Side Chains at the Interface of a YdeA Minibinder

The target is the bacterial protein YdeA, or possibly one domain of it. The site considered here combines several strands, rich in nonpolar side chains, with neighboring helices and loops that carry acidic residues.

Target sequence: MNGTVKSRRPSPLQRRVLIVLAALDAKRPGPVATRDIERVLEQGGDAPVYGPNLRASCRRMEAAGWLRTLRAPNLQLAVELTEAGRGIAEPLFQAEREAETARQRLTDVRRLPLRQTAAGDAVALQLDDDHYTIREAAYVIRPDGSTCLQLTDAGGIRRIKEGDPLQVASWYQTCFDAGLPVTIQVNESRD

The binder is a helical miniprotein of 91 residues.

Starting sequence: MSREELERLVEELLERLREIVEGESRRSQKYYRFVRRAVRRALEEGGSPEEAAEGIEFHALALARLLGQEVDELIVKVLRAASSFKERVLA

Folding the sequences together gives this model.
Amino acid sequence: MNGTVKSRRPSPLQRRVLIVLAALDAKRPGPVATRDIERVLEQGGDAPVYGPNLRASCRRMEAAGWLRTLRAPNLQLAVELTEAGRGIAEPLFQAEREAETARQRLTDVRRLPLRQTAAGDAVALQLDDDHYTIREAAYVIRPDGSTCLQLTDAGGIRRIKEGDPLQVASWYQTCFDAGLPVTIQVNESRD
Amino acid sequence: MSREELERLVEELLERLREIVEGESRRSQKYYRFVRRAVRRALEEGGSPEEAAEGIEFHALALARLLGQEVDELIVKVLRAASSFKERVLA
Repeated sequence: MNGTVKSRRPSPLQRRVLIVLAALDAKRPGPVATRDIERVLEQGGDAPVYGPNLRASCRRMEAAGWLRTLRAPNLQLAVELTEAGRGIAEPLFQAEREAETARQRLTDVRRLPLRQTAAGDAVALQLDDDHYTIREAAYVIRPDGSTCLQLTDAGGIRRIKEGDPLQVASWYQTCFDAGLPVTIQVNESRD
Repeated sequence: MSREELERLVEELLERLREIVEGESRRSQKYYRFVRRAVRRALEEGGSPEEAAEGIEFHALALARLLGQEVDELIVKVLRAASSFKERVLA
């Protein structure tokens, strides 16, 4: 009567591996060396993975029927999703893409407008070749459509950093990422 | 993507943004005009279509910020327009 069978679930490491393999398979099908999986995981900002642990996890996933393992000509271990493995990996990959999109949209909203606390201490930072100690920044749009970055130091002195639109946007982003109060302004002055 | 297609998508974006500010305060309409000029400069001065689109998207986000200082509800409208533009450029 009791026919309940526990579902096999990938471990946290196995989930990460399956997601990586689904992403790579979408670009170029075929076996993937475990060393390349390590590289992708490290590039994604994840904690480093000890190679023998990764290889052991791949063997366990093979035993679960999710991967097949292969030896490359240089004796490196390579893996490839089975049909069953793709059935598990594809939903995980899609959920990860959806989560990343949602995080990006939330990040975009939180950049606009910043209603954080008043400016705190000045922060030292470098924008291209120039060094600044500033407590806030503003992205300024002028009447002719040109833009610049306005930087305010601890004493309230304003400086203008000129650049092309992508440079100005990049500097604004750097200030935002450094935790500085940032604003967007239009400059109506004719000065 | 071709420059002609980018120009068409940019004009569609600007028309959407104009519609969003239609009927709003004089200040909101001024913000749109400043941003429109900045968008057009970025289109003229951009390198690859992808590079130009990034600068243009940033200016659309800047408009959302400026309008949010006046009316918070406009932020979402502008963000949707900017996202649609970016998706179409990157498609």

All structures and changes in binding described here are computed from models of the interface, not measured. Each design is compared with the parent, the best design up to that point, and every edit is in the binder.

The first design changes Gln69 to Glu in helix 3 and is predicted to improve binding. The starting binder has no reliable placement on the target, whereas this one does. Glu69 itself makes no lasting contact with YdeA, however, so direct contacts do not explain the gain. This design becomes the parent.

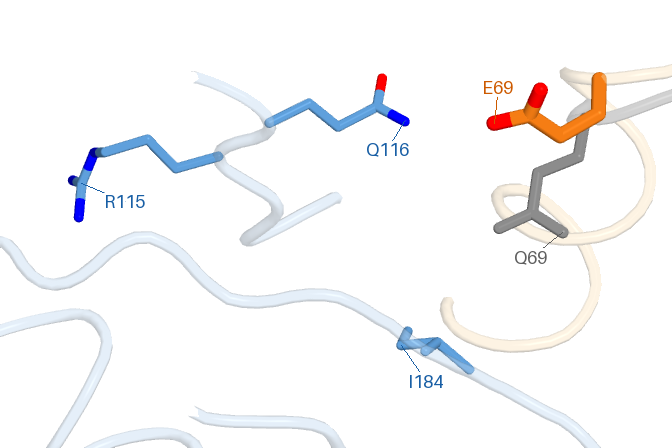
Gln69 to Glu, with the old side chain in gray, the new one in orange, and target residues Arg115, Gln116 and Ile184 in blue. Throughout, dashed lines are the polar contacts of just the one model drawn; the text goes by what most predictions agree on, which may be fewer bonds.

Changing Leu79 to Ala in helix 4 is predicted to be deleterious. Leu79 has no persistent target partner in this parent, yet with alanine the binder's position becomes uncertain. The contacts offer no explanation, and the edit is set aside.

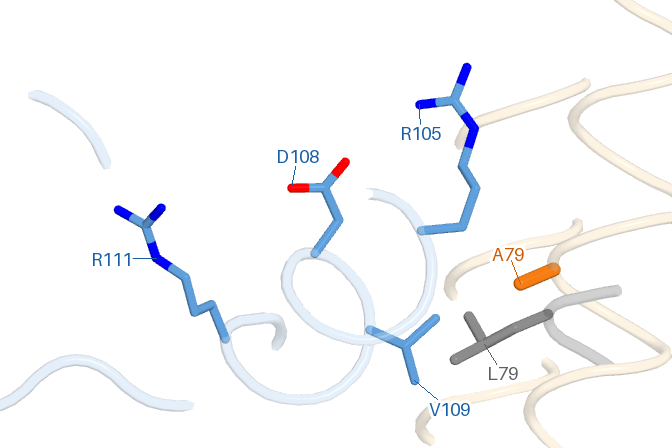
Leu79 to Ala, shown with target residues Arg105, Asp108, Val109 and Arg111.

The next design combines Ala62 to Lys with Leu66 to Gln, both in helix 3, and is predicted to impair binding severely. In the parent, both residues rest against target Ile184, and Leu66 also reaches target Val186. The variant has no dependable bound arrangement. Burying charged or polar groups on a nonpolar surface strips away their water without replacing its hydrogen bonds, a likely source of the loss, although the two edits cannot be judged separately.

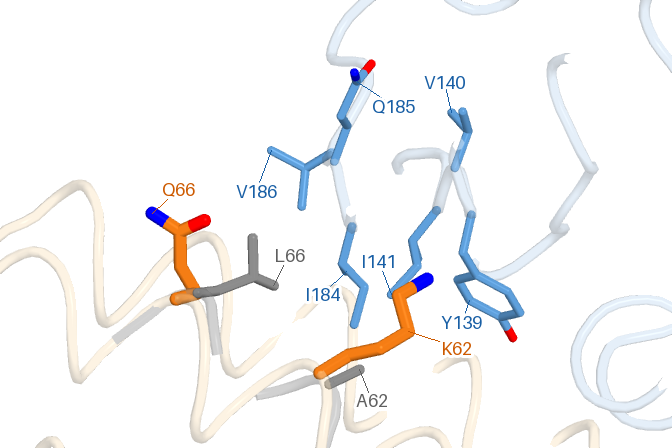
Ala62 to Lys and Leu66 to Gln, overlaid on the parent's pose near target Tyr139, Ile141, Ile184 and Val186.

In helix 2, Phe34 to Ala is predicted to be strongly deleterious. The phenyl ring lies against target Ile141, Arg142, Pro143 and Val186, spanning strand and loop residues. A methyl group cannot cover that surface, which probably explains why the variant no longer settles into a clear position.

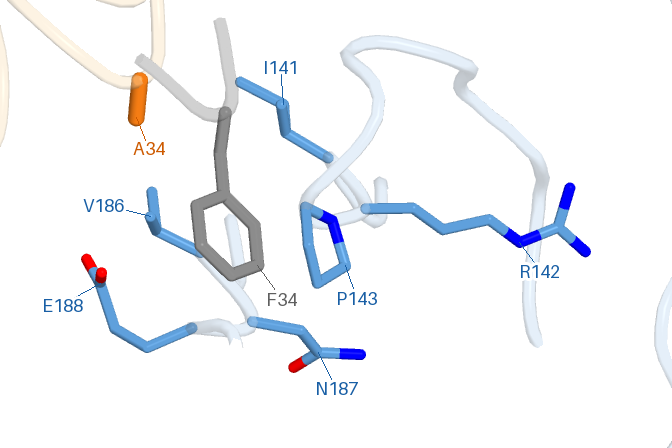
Phe34 to Ala, with target residues including Ile141, Arg142, Pro143 and Val186.

Pairing His59 to Phe in helix 3 with Leu79 to Asp is predicted to impair binding. His59 forms a hydrogen bond with target Tyr139 and sits against both that ring and target Pro165, while the variant cannot be placed with confidence. Phenylalanine keeps a ring but lacks the nitrogens that form such bonds, and aspartate is a poor helix former. Either edit could be responsible.

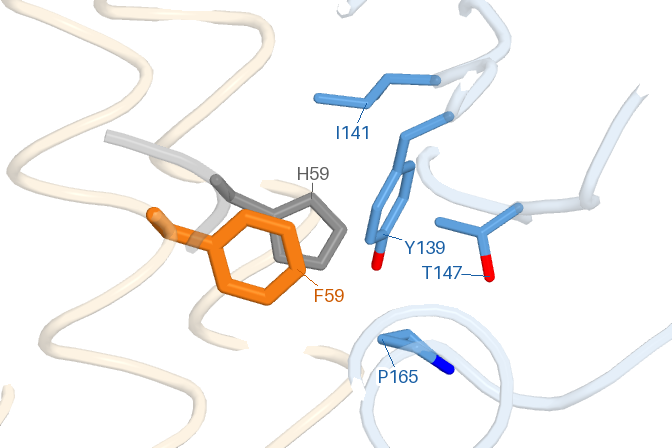
His59 to Phe, shown with target Tyr139, Ile141, Thr147 and Pro165.

Another design changes His59 to Tyr and Arg65 to Val, both in helix 3, and the predicted effect is strongly deleterious. In the parent, His59 engages target Tyr139 and Pro165, and Arg65 leans on target Leu114. No trustworthy complex emerges after the edits. Tyrosine can form hydrogen bonds but may be too long for the space histidine occupies, though this design alone cannot assign the loss.

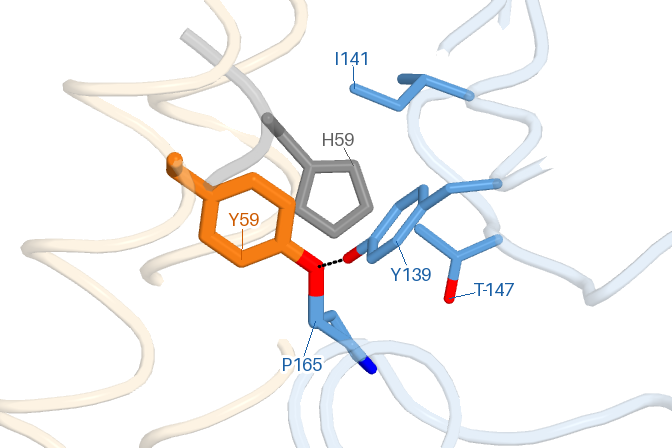
His59 to Tyr, shown with target Tyr139, Ile141, Thr147 and Pro165.

Made alone, Arg65 to Val is predicted to be beneficial. The position gives up its contact with target Leu114 and meets target Val109 and Ile184 instead. A compact, branched hydrocarbon plausibly suits these nonpolar neighbors better than a long, charged chain. Val65 is carried forward, and the comparison points to Tyr59 as the harmful edit in the preceding design.

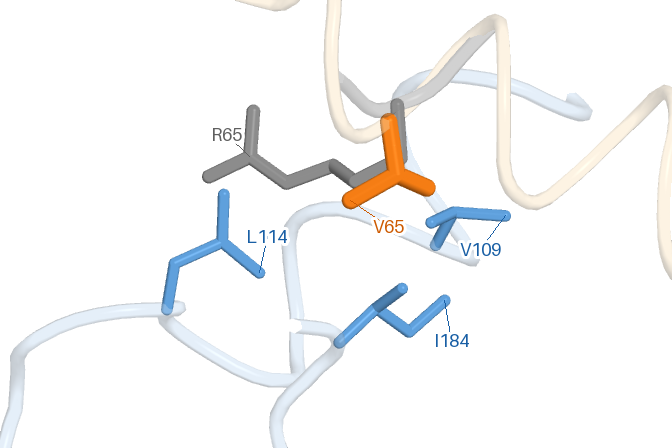
Arg65 to Val, with the old binder overlaid on the new pose beside target Val109, Leu114 and Ile184.

The edit His59 to Ser is predicted to impair binding. Serine only grazes target Tyr139, losing the hydrogen bond and the contact with target Pro165. Elsewhere, binder Arg41, Ala42 and Val76 part from target Pro165, Leu166 and Ala102, respectively. Together with the phenylalanine and tyrosine designs, this suggests that the position needs both a ring's bulk and a polar atom at a suitable distance. His59 stays.

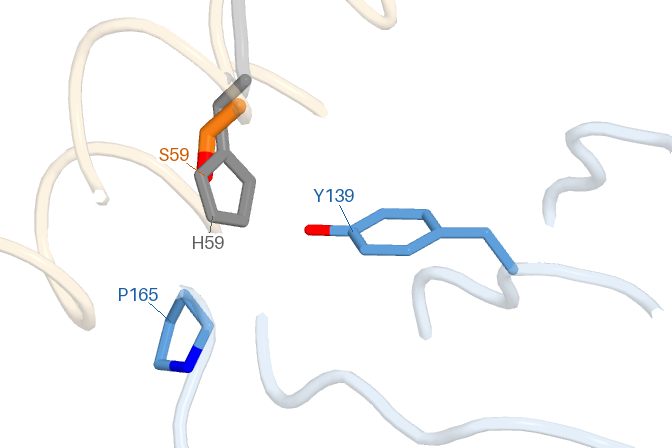
His59 to Ser, with the old binder overlaid on the new pose beside target Tyr139 and Pro165.

Next come Gly46 to Ala, in the loop between helices 2 and 3, and Glu69 to Asp, which together are predicted to improve binding greatly. The local contacts reveal little: before and after, residue 46 only brushes target Leu166, and residue 69 only brushes target Arg110. Binder Glu51 gains contact with target Leu166, while binder Glu87 approaches target Glu98, normally an unfavorable pairing of like charges. Alanine may stiffen the loop, but this design does not separate its effect from that of aspartate. Both edits enter the parent.

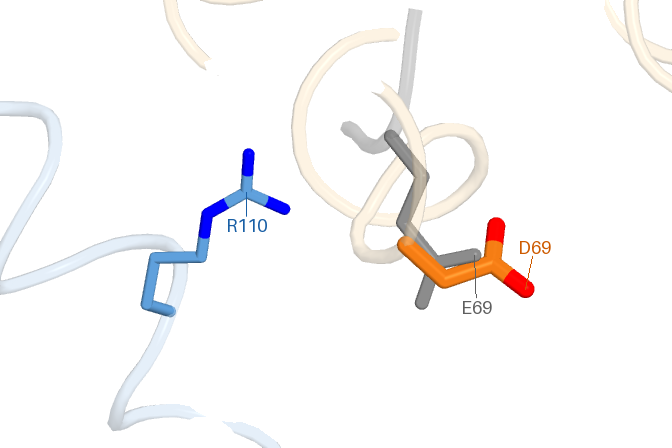
Glu69 to Asp, shown with target Arg110.

Changing Ala42 to Ile in helix 2 is predicted to be highly deleterious. Alanine lies against target Leu166, and isoleucine touches target Pro165 as well. Added nonpolar contact is not necessarily a better fit. Where a helix passes close to its target, a branched side chain may crowd the surfaces that a methyl group lets meet.

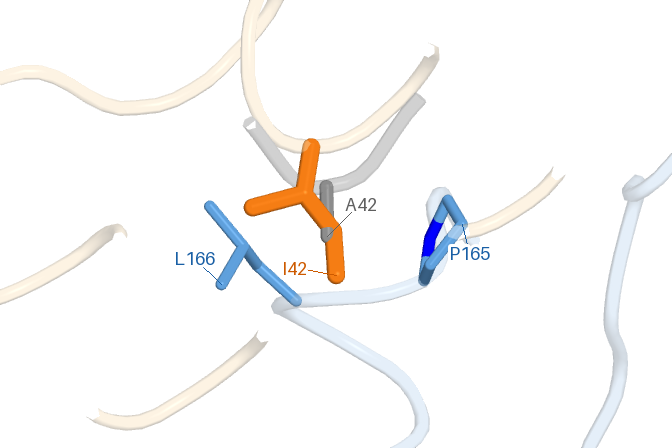
Ala42 to Ile, beside target Pro165 and Leu166.

In helix 4, Ile75 to Tyr together with Leu79 to Ala is predicted to improve binding. In the current parent, Ile75 contacts target Leu106, and Leu79 now lies against target Ala102, Arg105 and Leu106. Afterward, Tyr75 merely skims target Arg110, and Ala79 scarcely reaches target Leu106. Farther away, binder Phe34 gains contact with target Glu188 and binder Glu45 with target Leu166, while binder Leu66 leaves target Gln185 and binder Glu87 moves clear of target Glu98.

The gain may therefore come from a small resettling of the binder that also eases charge repulsion. Leu79 to Ala was unfavorable alone in an earlier parent, so its effect may depend on context, or Tyr75 may outweigh it. Both edits are carried forward.

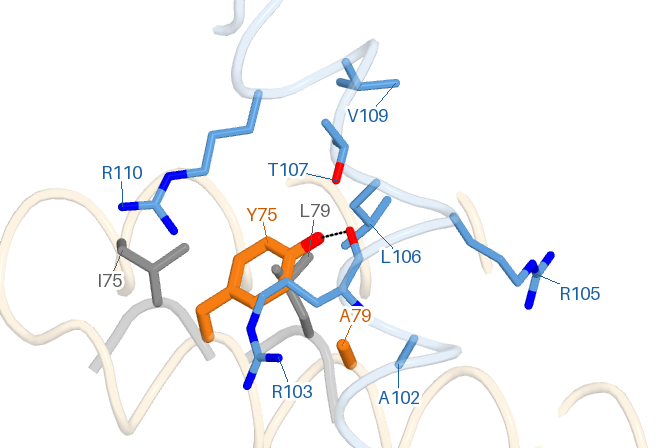
Ile75 to Tyr and Leu79 to Ala, with target residues including Ala102, Arg105, Leu106 and Arg110.

The edit Leu66 to Met is predicted to be about neutral. Methionine preserves leucine's contacts with target Ile184 and Val186 and adds target Ile141. Binder Tyr31 gains a hydrogen bond to target Glu188, and binder Leu61 and Val76 meet target Arg110 and Val109, respectively. In exchange, binder Lys30 and Phe34 lose their packing against target Glu188, as does binder Glu45 against target Leu166. These changes appear to cancel, and the parent keeps leucine.

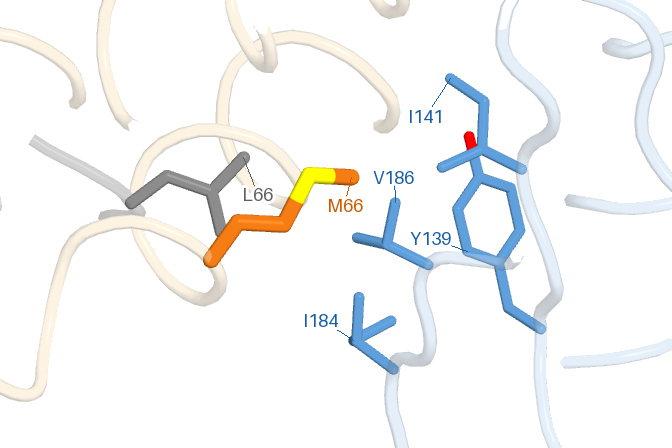
Leu66 to Met, among target Tyr139, Ile141, Ile184 and Val186.

For Ala62 to Ser, the prediction is a large impairment of binding. Both side chains sit against target Ile184, and binder Val65 even gains contact with target Val109, so the contacts alone do not account for the loss. A reasonable inference is that the hydroxyl is costly to bury against isoleucine. That would agree with the earlier design containing Lys62.

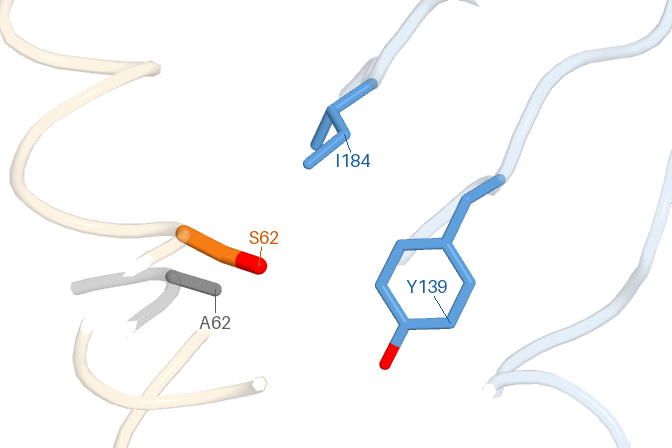
Ala62 to Ser, beside target Tyr139 and Ile184.

Changing Ala46 to Gly, the starting residue, is predicted to be strongly deleterious. The faint contact with target Leu166 disappears, and helix 2 is affected too. Binder Arg41 loses its hydrogen bond to the backbone of target Asp144 and its contact with target Pro165, and binder Ala42 leaves target Leu166, although binder His59 gains target Thr147. This isolated edit shows that Ala46 matters in the modelled complex, probably because its less flexible backbone helps hold helix 2 in place.

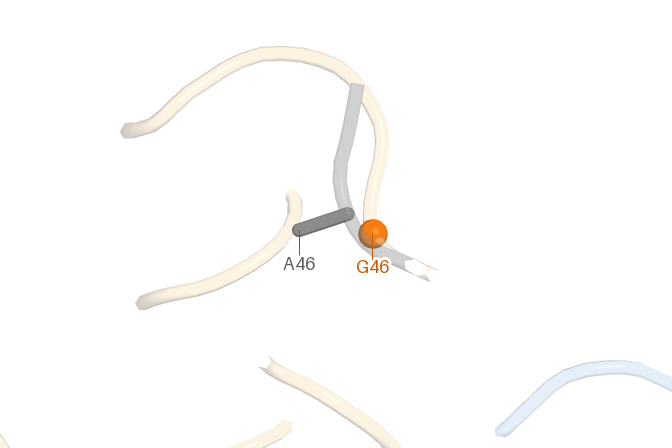
Ala46 to Gly, with the old binder overlaid on the new pose and no target residue near enough to be drawn.

In helix 2, Arg41 to Val is predicted to impair binding. Arginine forms a salt bridge with target Asp144, donates a hydrogen bond to its backbone, and runs along target Gly145, Ser146 and Pro165. Valine retains only the proline contact. Binder Leu61 also gains target Arg110, while binder Glu45 loses target Leu166. The same substitution was favorable at position 65, but here the partner is an acidic loop, which appears to call for arginine's reach and charge.

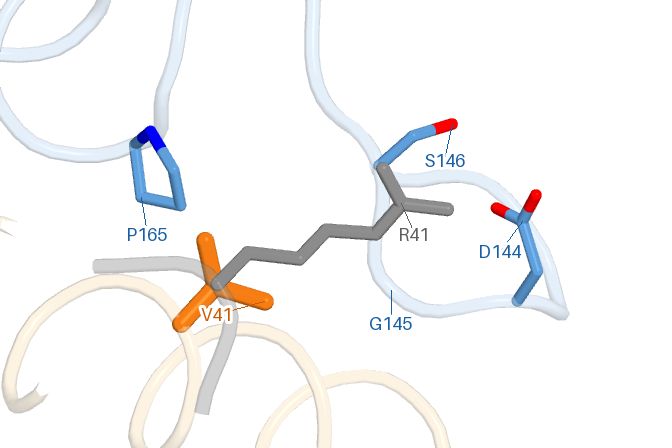
Arg41 to Val, with target Asp144, Gly145, Ser146 and Pro165.

The edit Ala42 to Tyr is predicted to impair binding severely. Like isoleucine, tyrosine adds target Pro165 to the existing contact with target Leu166. Binder Glu45 also reaches that proline, but binder Phe34 loses target Ile141 and Glu188, and binder Lys30 no longer rests on that glutamate. Bulk at this end of helix 2 seems to disturb the fit farther along it, consistent with both larger residues faring poorly.

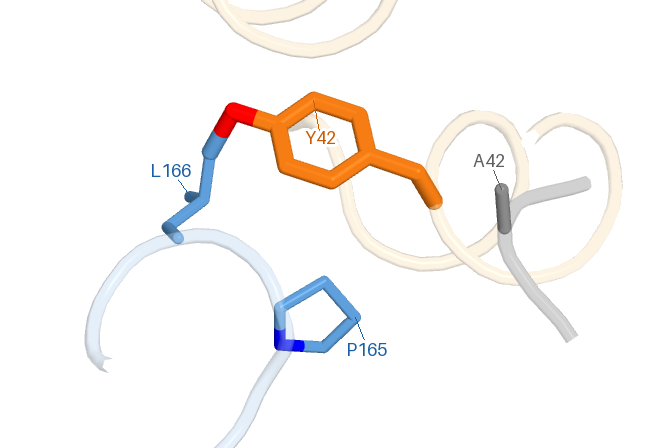
Ala42 to Tyr, beside target Pro165 and Leu166.

The best design overall is the parent formed when Tyr75 and Ala79 enter together. It differs from the start by Gly46 to Ala, Arg65 to Val, Gln69 to Asp, Ile75 to Tyr and Leu79 to Ala. Its interface is modelled with confidence, and it is predicted to bind far better than the starting design.

Final sequence: MSREELERLVEELLERLREIVEGESRRSQKYYRFVRRAVRRALEEAGSPEEAAEGIEFHALALAVLLGDEVDELYVKVARAASSFKERVLA

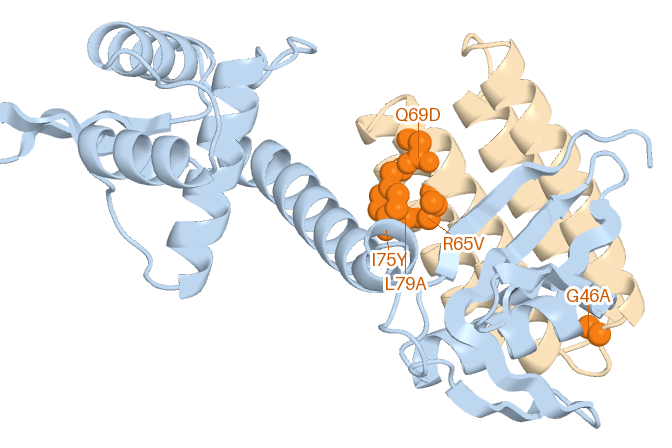
The final complex, with the target in pale blue, the binder in pale orange, and side chains that differ from the start as orange spheres.

The predictions favor a binder whose helices 2 and 3 carry the interface. On helix 2, they favor a large aromatic residue at position 34 over target Ile141 and Val186, arginine at 41 facing target Asp144, and a small alanine at 42 against target Leu166, with alanine rather than glycine at loop position 46. On helix 3, they favor histidine at 59 for target Tyr139 and a nonpolar face around target Ile184: alanine at 62, valine at 65, and leucine or methionine at 66. Binder Phe58 lies against target Tyr139, Ala169 and Tyr172, and binder Lys30 forms a salt bridge with target Glu188, though no edit tests either position.

At the margins, the predictions favor an acidic residue at binder position 69 and the pairing of Tyr75 with Ala79, for less certain reasons. They argue against polar groups on the nonpolar strand surface, added bulk at position 42, and shortening the side chains at 34, 41 or 59.